# Nanobody mutants against a DUF1330 domain-containing protein

The target was a DUF1330 domain-containing protein from Alphaproteobacteria. Its site was mostly helical, with hydrophobic side chains lying among lysines and glutamates.

Target sequence: MPAYMVILAEINDPAAFRCYALKAAKLITEFGGEYIVRGIGESECLEGDWPDTTRLVISKWPSMATARAFWHSEAYAEIKKLRQGNATVRVRLIEGIEDL

Starting binder, a 124-residue nanobody (VHH): ELQLVESGGGLVQAGGSLTVSCAASGRISSNLLMGWSRQAPGKERELVAGILSNGYTVYADSVKGRFTISRDNAKNTLYLQMNSLKPEDTAMYYCAALVISVTSSPDFSSKFYWGQGTQVTVSG

Predicted complex (target, then binder):
Amino acid sequence: MPAYMVILAEINDPAAFRCYALKAAKLITEFGGEYIVRGIGESECLEGDWPDTTRLVISKWPSMATARAFWHSEAYAEIKKLRQGNATVRVRLIEGIEDL
Amino acid sequence: ELQLVESGGGLVQAGGSLTVSCAASGRISSNLLMGWSRQAPGKERELVAGILSNGYTVYADSVKGRFTISRDNAKNTLYLQMNSLKPEDTAMYYCAALVISVTSSPDFSSKFYWGQGTQVTVSG
Repeated sequence: MPAYMVILAEINDPAAFRCYALKAAKLITEFGGEYIVRGIGESECLEGDWPDTTRLVISKWPSMATARAFWHSEAYAEIKKLRQGNATVRVRLIEGIEDL
Repeated sequence: ELQLVESGGGLVQAGGSLTVSCAASGRISSNLLMGWSRQAPGKERELVAGILSNGYTVYADSVKGRFTISRDNAKNTLYLQMNSLKPEDTAMYYCAALVISVTSSPDFSSKFYWGQGTQVTVSG
């Protein structure tokens, strides 16, 4: 079963956050994760109160276990420090349905 | 260089137990994820269990409560205790290691190592 890590970010310091984002992207790939939404493309709020300033990022993982291994790794703990104070982040890990 | 050698595979009846071991030799860094993956015929390889350098463990949902991963750091040996085995647990079990070297925080490099695998067959 694939897993999805969904990230909502309000970025206070874009330059500092970019440094974090580059390092995190590399580590995600090493653990077997893959970005499927990077929050760069066109987006549209179709209903409800969802601010345009909230960046959405989604990564796909081979499993919940693989995603948890990335999240709890010492390597990620070091990289995560780069975003401390530079963004307000909410992260949810969600099990998906079987791929074809 | 890191070398991984699995042992302990075999044939076991459904409901039985088996322990597989993975001896690691060579230099091991502080940022090491070790784990077990398995591959059944006609299926993709899946992570079964992992243990991080900080002791955090992860398990596939299909094995939670039945399998226990552990590591003896003095012996550089990884263990997977498999209880309540089912026919669907039949697979080649591979020991794996992901070594991450932080060359300057937060920069890093990584290398992935696999063992040759040990067959676990659950009958009945």

All structures and binding effects here were computed, and none was tested experimentally. Residues were numbered sequentially along each chain, not by an antibody scheme. Every mutation was in the binder, and each mutant was built on and compared with the baseline, the best design up to that point.

## p.Phe112Trp

Phe112, in CDR3, had no stable contact with the target. Following p.Phe112Trp, predicted binding was enhanced, and the mutant became the baseline. Trp112 formed a hydrogen bond to the backbone of target Glu30. The indole NH, a donor that phenylalanine lacks, probably outweighed losses elsewhere, including the salt bridge from binder Asp107 to target Lys23.

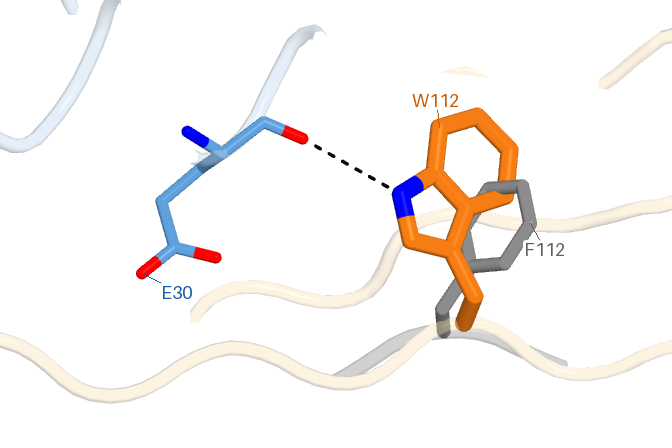
The p.Phe112Trp site, with the old side chain in gray, the new one in orange and target Glu30 in blue. The close-ups each come from a single predicted structure, whose polar contacts are dashed; the text goes by what most predictions agree on, which may be fewer bonds.

## p.Leu98Met

Leu98, in CDR3, rested against target Phe31. With p.Leu98Met, engagement with the target was expected to be preserved, and the baseline stayed. Methionine met the same ring, suggesting that either hydrophobic side chain could cover it.

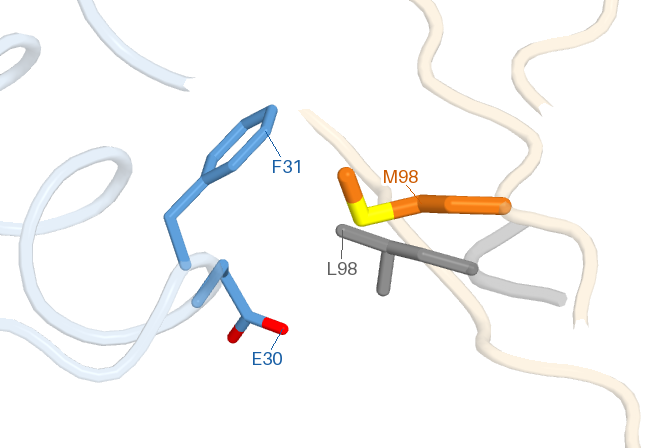
The p.Leu98Met site with target Glu30 and Phe31.

## p.Pro106Trp

Pro106, in CDR3, hydrogen-bonded through its backbone to target Lys23. Relative to the baseline, p.Pro106Trp seemed to disfavor complex formation in the model and was dropped. Trp106 lay against target Lys23 and Glu78, but the hydrogen bond was gone. A bulky ring may have fitted poorly between these charged residues.

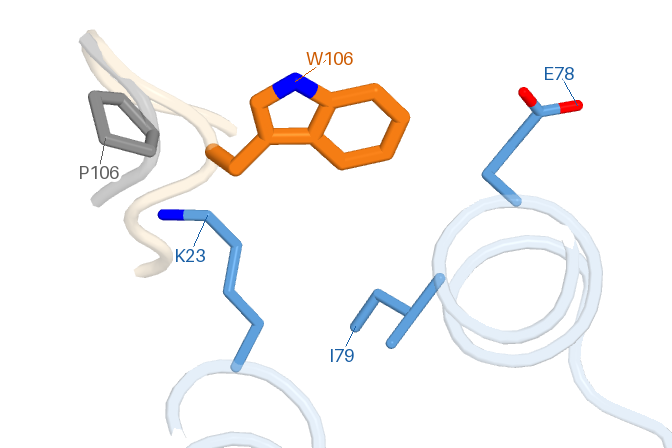
The p.Pro106Trp site with target Lys23, Glu78 and Ile79.

## p.Leu32Asn + p.Val102Ile

Neither Leu32 in CDR1 nor Val102 in CDR3 touched the target consistently. For this pair, the computed binding call was greatly improved, and both mutations entered the baseline. Ile102 settled against target Ala75 and Ile79, while Asn32 only grazed Ala75. Isoleucine's extra carbon plausibly brought the loop within reach of this hydrophobic patch, although neither mutation was tried alone.

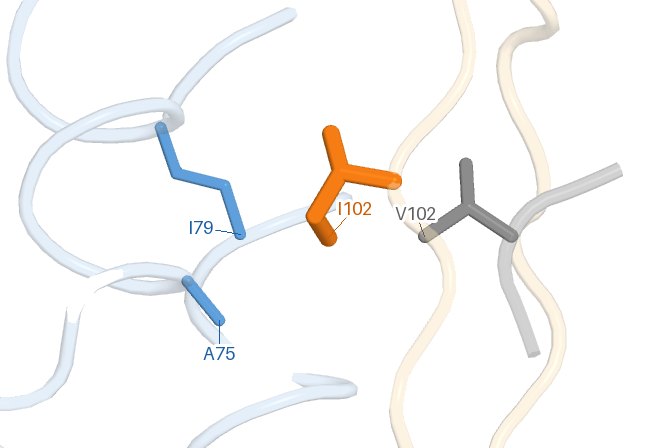
The p.Val102Ile site with target Ala75 and Ile79.

## p.Asn32Asp + p.Pro106Gly

Binder Asn32 grazed target Ala75, and binder Pro106 by now only brushed target Lys23. Following both mutations, the binder was predicted to bind more strongly, and the pair was carried forward.

Asp32 stayed marginal, and Gly106 lightly touched target Lys23, Ile79 and Leu82. Binder Asp107 switched its salt bridge from target Lys26 to Lys23, while binder Thr103 and Ser105 lost backbone hydrogen bonds to Lys23. Glycine may have let CDR3 resettle, but its effect could not be separated from that of the new charge at position 32.

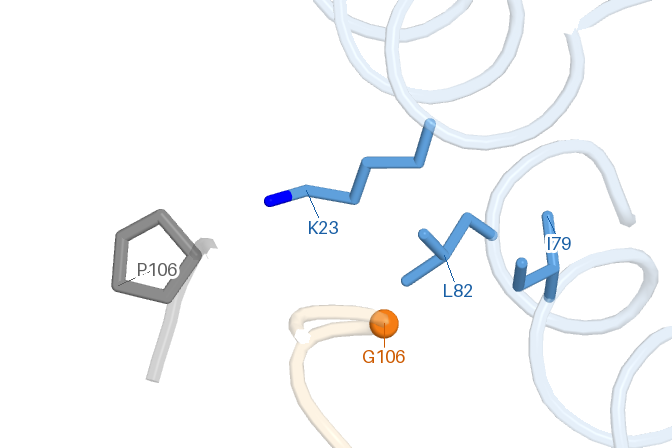
The p.Pro106Gly site with target Lys23, Ile79 and Leu82, with the old binder laid onto the new pose.

## p.Phe108Ile

Phe108, in CDR3, lay against target Lys26, Leu27 and Ile79, and its backbone hydrogen-bonded to Lys26. According to the prediction, the p.Phe108Ile mutant bound worse than the baseline, so it was set aside. Ile108 contacted target Lys23, Lys26 and Ile79 but lost Leu27 and the hydrogen bond. Binder Ile102 also came away from target Ala75, Glu78 and Ile79, suggesting that the aromatic ring helped seat the wider loop.

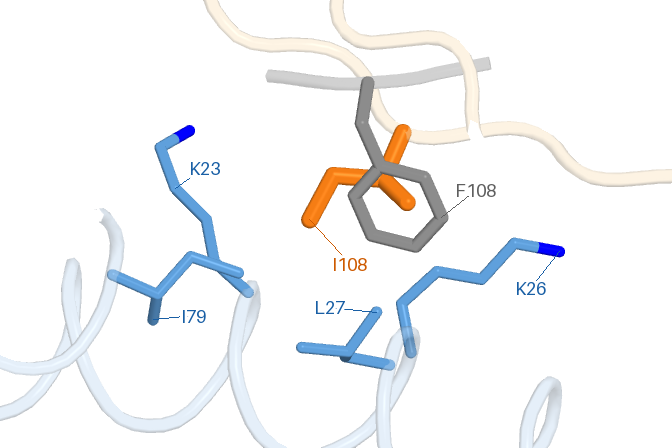
The p.Phe108Ile site with target Lys23, Lys26, Leu27 and Ile79.

## p.Asn54Lys + p.Ser110His

Asn54, in CDR2, hydrogen-bonded to the backbone of target His72 and leaned on target Glu74. Ser110, in CDR3, hydrogen-bonded to target Glu30. Following the double mutation, predicted binding was sharply reduced, and the baseline was retained. No reliable pose emerged, so the new contacts were unknown. Either larger side chain could have disrupted a close polar fit.

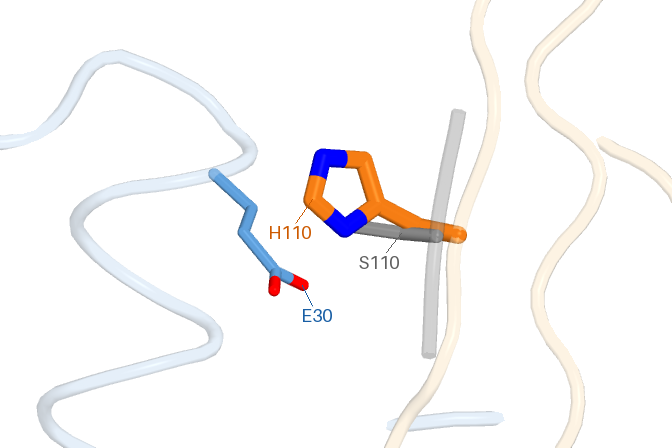
The p.Ser110His site with target Glu30.

## p.Thr103Tyr + p.Ser105Gly

In CDR3, Thr103 skimmed target Glu78, and Ser105 skimmed target Lys23 and Leu82. With both replaced, modelled engagement was essentially preserved, and the baseline stood. Tyr103 found no lasting partner, and Gly105 remained peripheral. Binder Ile102 lost its packing against target Glu78 and Ile79, so the contacts did not fully explain the neutral result.

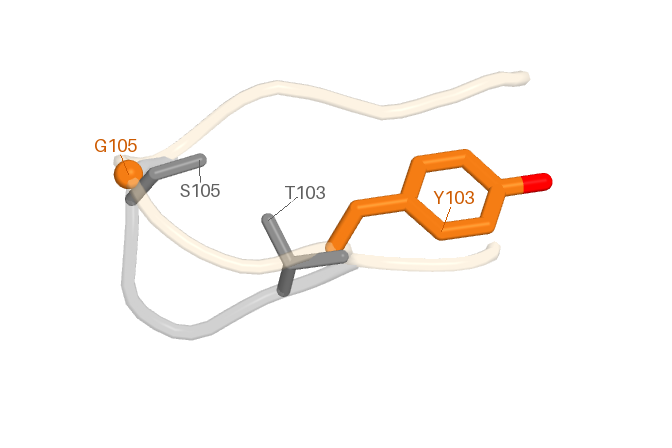
The sites of p.Thr103Tyr + p.Ser105Gly, with no target residue close enough to draw.

## p.Leu52Ile + p.Ser53Thr

In CDR2, Leu52 covered target Ala69 and His72, and Ser53 hydrogen-bonded to target Glu74. Relative to the baseline, the pair was predicted to disfavor complex formation and was not kept. Ile52 retained only His72, Thr53 had no stable contact, and binder Asn54 lost its bond to the target His72 backbone. Both new side chains branch at the beta carbon, and either may have distorted a closely fitted loop.

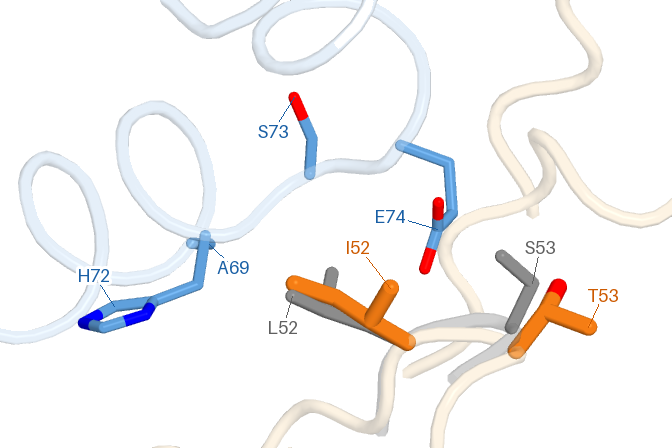
The sites of p.Leu52Ile + p.Ser53Thr with target Ala69, His72, Ser73 and Glu74.

## p.Val58Gly + p.Ser110Met

Val58, in CDR2, sat against target Ala65, Arg68 and Ala69, while binder Ser110 hydrogen-bonded to target Glu30. The computed binding call for this pair was greatly weakened, and it was discarded. The mutant could not be placed reliably on the target. Glycine presumably gave up valine's packing, and methionine lacked serine's hydroxyl, but their shares of the loss were unresolved.

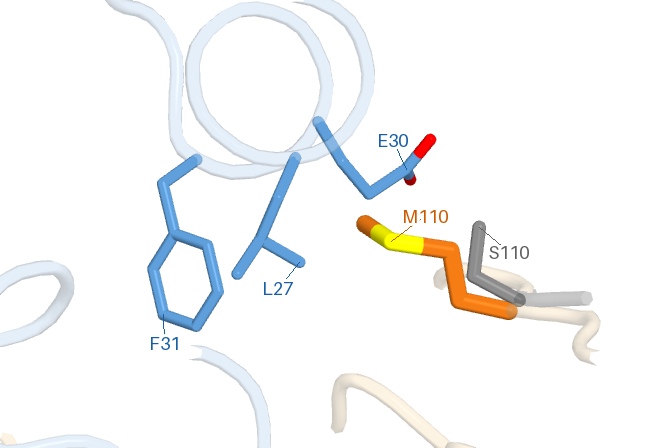
The p.Ser110Met site with target Leu27, Glu30 and Phe31, with the mutant laid onto the earlier design's pose.

## p.Ser104Gly + p.Ser105Gly

These CDR3 serines made only glancing contacts, Ser104 with target Glu78 and Leu82, and Ser105 with target Lys23 and Leu82. Following their replacement, the binder was predicted to bind about as strongly as before, and the baseline stayed. Gly104 had no stable contact, Gly105 kept its light ones, and binder Ile102 slipped off target Ile79. Neither hydroxyl appeared to matter much.

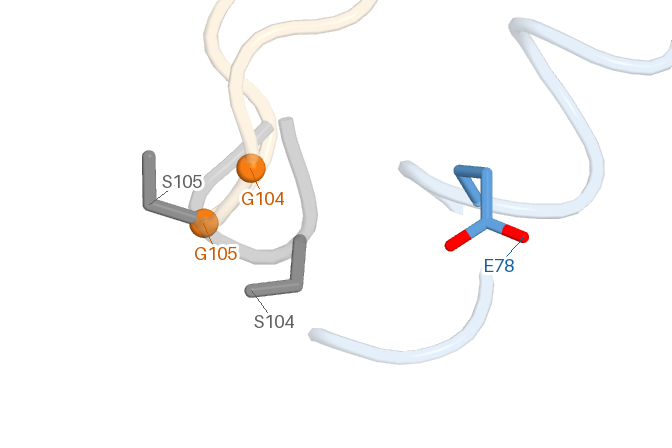
The sites of p.Ser104Gly + p.Ser105Gly with target Glu78.

## p.Asn54Arg + p.Ser105Glu

Binder Asn54 bonded to the target His72 backbone, whereas binder Ser105 lay at the fringe near target Lys23 and Leu82. According to the prediction, this mutant bound worse than the baseline, and it was dropped. Arg54 formed a salt bridge with target Glu74, and the Glu105 backbone hydrogen-bonded to target Lys23. These gains may not have repaid the loss of asparagine's hydrogen bond, though a cost from Glu105 was also possible.

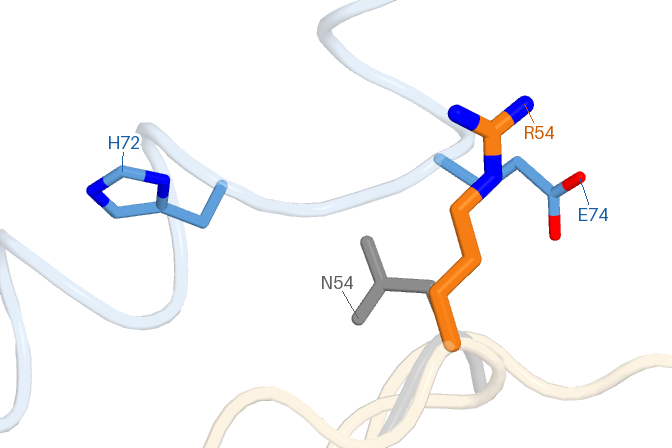
The p.Asn54Arg site with target His72 and Glu74.

## p.Asp107Tyr

Asp107, in CDR3, formed a salt bridge with target Lys23. Following p.Asp107Tyr, computed binding was reduced, so aspartate stayed. Tyrosine only brushed the lysine, and losing the charge pair was the likely cause.

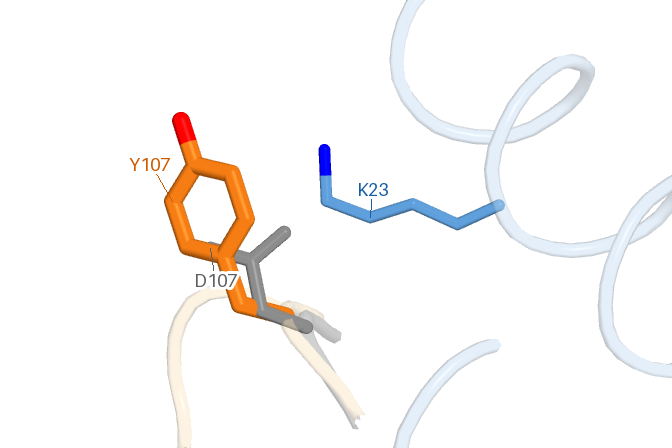
The p.Asp107Tyr site with target Lys23.

## p.Tyr59Gln

Tyr59, in CDR2, made faint contact with target Ala65. With p.Tyr59Gln, engagement was expected to be preserved, and the baseline remained. Glutamine's contact was just as faint, suggesting that the ring contributed little to the interface.

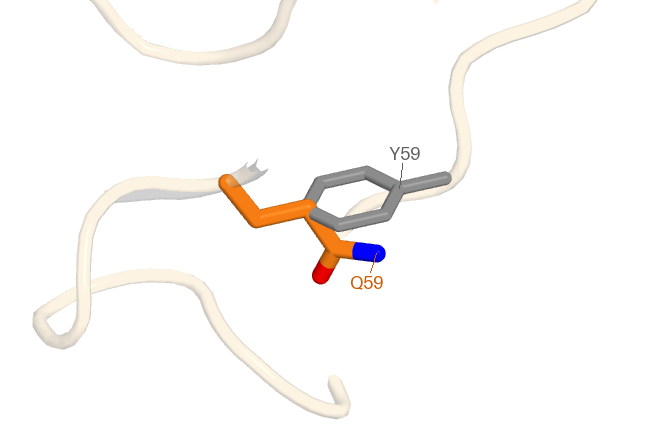
The p.Tyr59Gln site, with no target residue close enough to draw.

## p.Thr103Lys

Thr103, in CDR3, just reached target Glu78. Relative to the baseline, p.Thr103Lys seemed to leave modelled complex formation unaffected and was not adopted. Lysine grazed the glutamate without forming a salt bridge, perhaps because this position was too exposed to solvent.

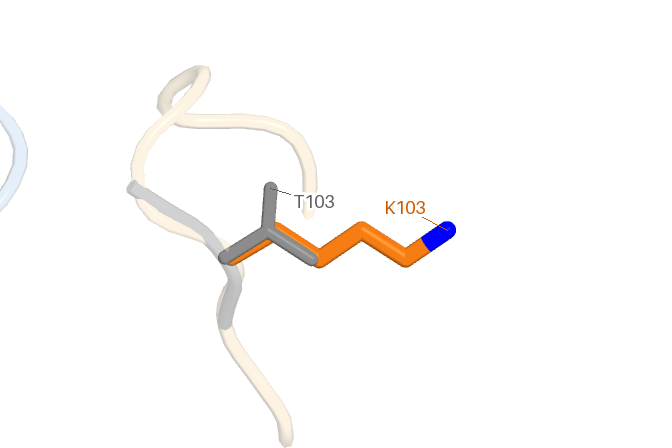
The p.Thr103Lys site, with no target residue near enough to show.

## p.Tyr59Met

Binder Tyr59 lay at the margin of target Ala65. For p.Tyr59Met, the predicted binding call was unchanged, and tyrosine was kept. Methionine also scarcely reached the alanine, consistent with a position largely indifferent to side-chain polarity.

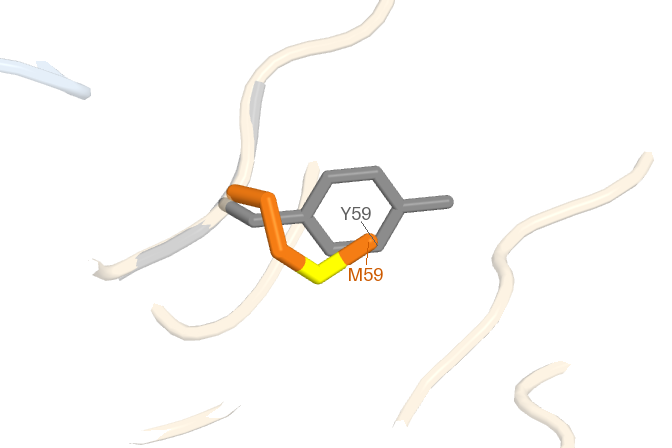
The p.Tyr59Met site, with no target residue close enough to draw.

## p.Val58Asn

Binder Val58 nestled among target Ala65, Arg68 and Ala69. Following p.Val58Asn, the binder was predicted to bind far more weakly, and valine stayed. There was no trustworthy pose from which to read contacts. A polar amide was probably costly to bury against the alanine methyl groups. Unlike the earlier double mutant, this one isolated position 58 as sensitive.

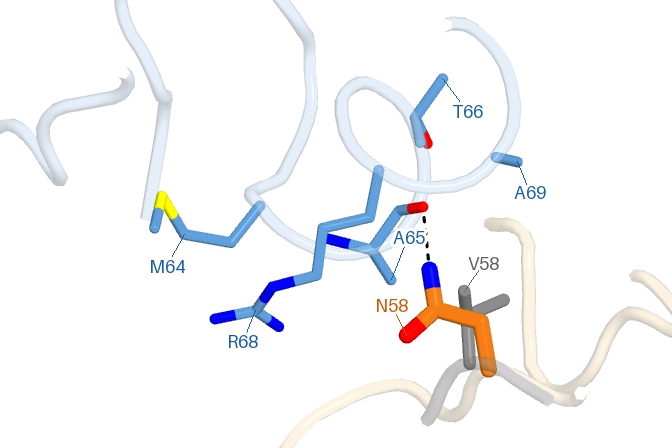
The p.Val58Asn site with target Met64, Ala65, Thr66, Arg68 and Ala69.

## p.Leu32Asp + p.Val102Ile + p.Pro106Gly + p.Phe112Trp

The best design overall carried these four differences from the start. It ranked far above the starting binder in predicted binding, and its interface was modelled with confidence.

Final sequence: ELQLVESGGGLVQAGGSLTVSCAASGRISSNDLMGWSRQAPGKERELVAGILSNGYTVYADSVKGRFTISRDNAKNTLYLQMNSLKPEDTAMYYCAALVISITSSGDFSSKWYWGQGTQVTVSG

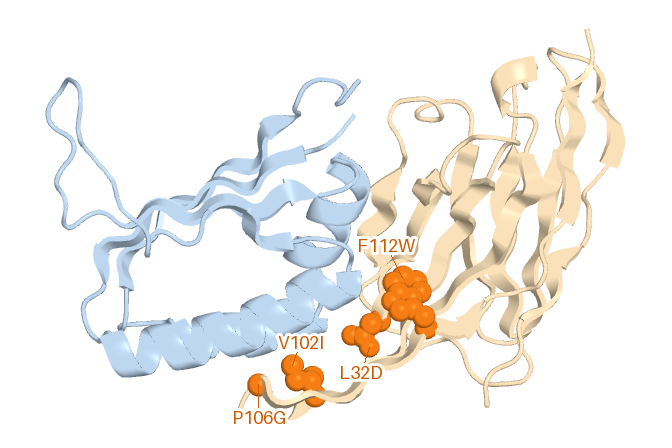
The whole final complex, with the target in pale blue, the binder in pale orange and side chains that differ from the start as orange spheres.

## What the predictions favored for this target

In CDR2, the predictions favored a close hydrophobic fit flanked by polar groups. Binder Val58 and Leu52 covered the target helix around Ala65, Ala69 and His72, while binder Ser53, Asn54 and Tyr56 hydrogen-bonded to target Glu74 or His72.

In CDR3, they favored aliphatic side chains at 98, 100 and 102 over target Phe31, Ala75 and Ile79, with Leu33 of CDR1 also meeting Phe31. Position 108 preferred an aromatic ring against target Lys26, Leu27 and Ile79, and position 107 an acid facing target Lys23. Target Glu30 was served by hydrogen-bond donors, binder Ser110 and Trp112. Binder Asp32, Ile102 and Gly106 were supported only as members of paired mutations.

Binder positions 59 and 103 tolerated substitution without predicted gain, as did 104 and 105 when changed to glycine. The predictions argued against a polar amide at 58, a bulky ring at 106, and removing the charge at 107 or the ring at 108. On the evidence of double mutants alone, they also discouraged beta-branching at 52 and 53, long basic side chains at 54, and larger residues at 110.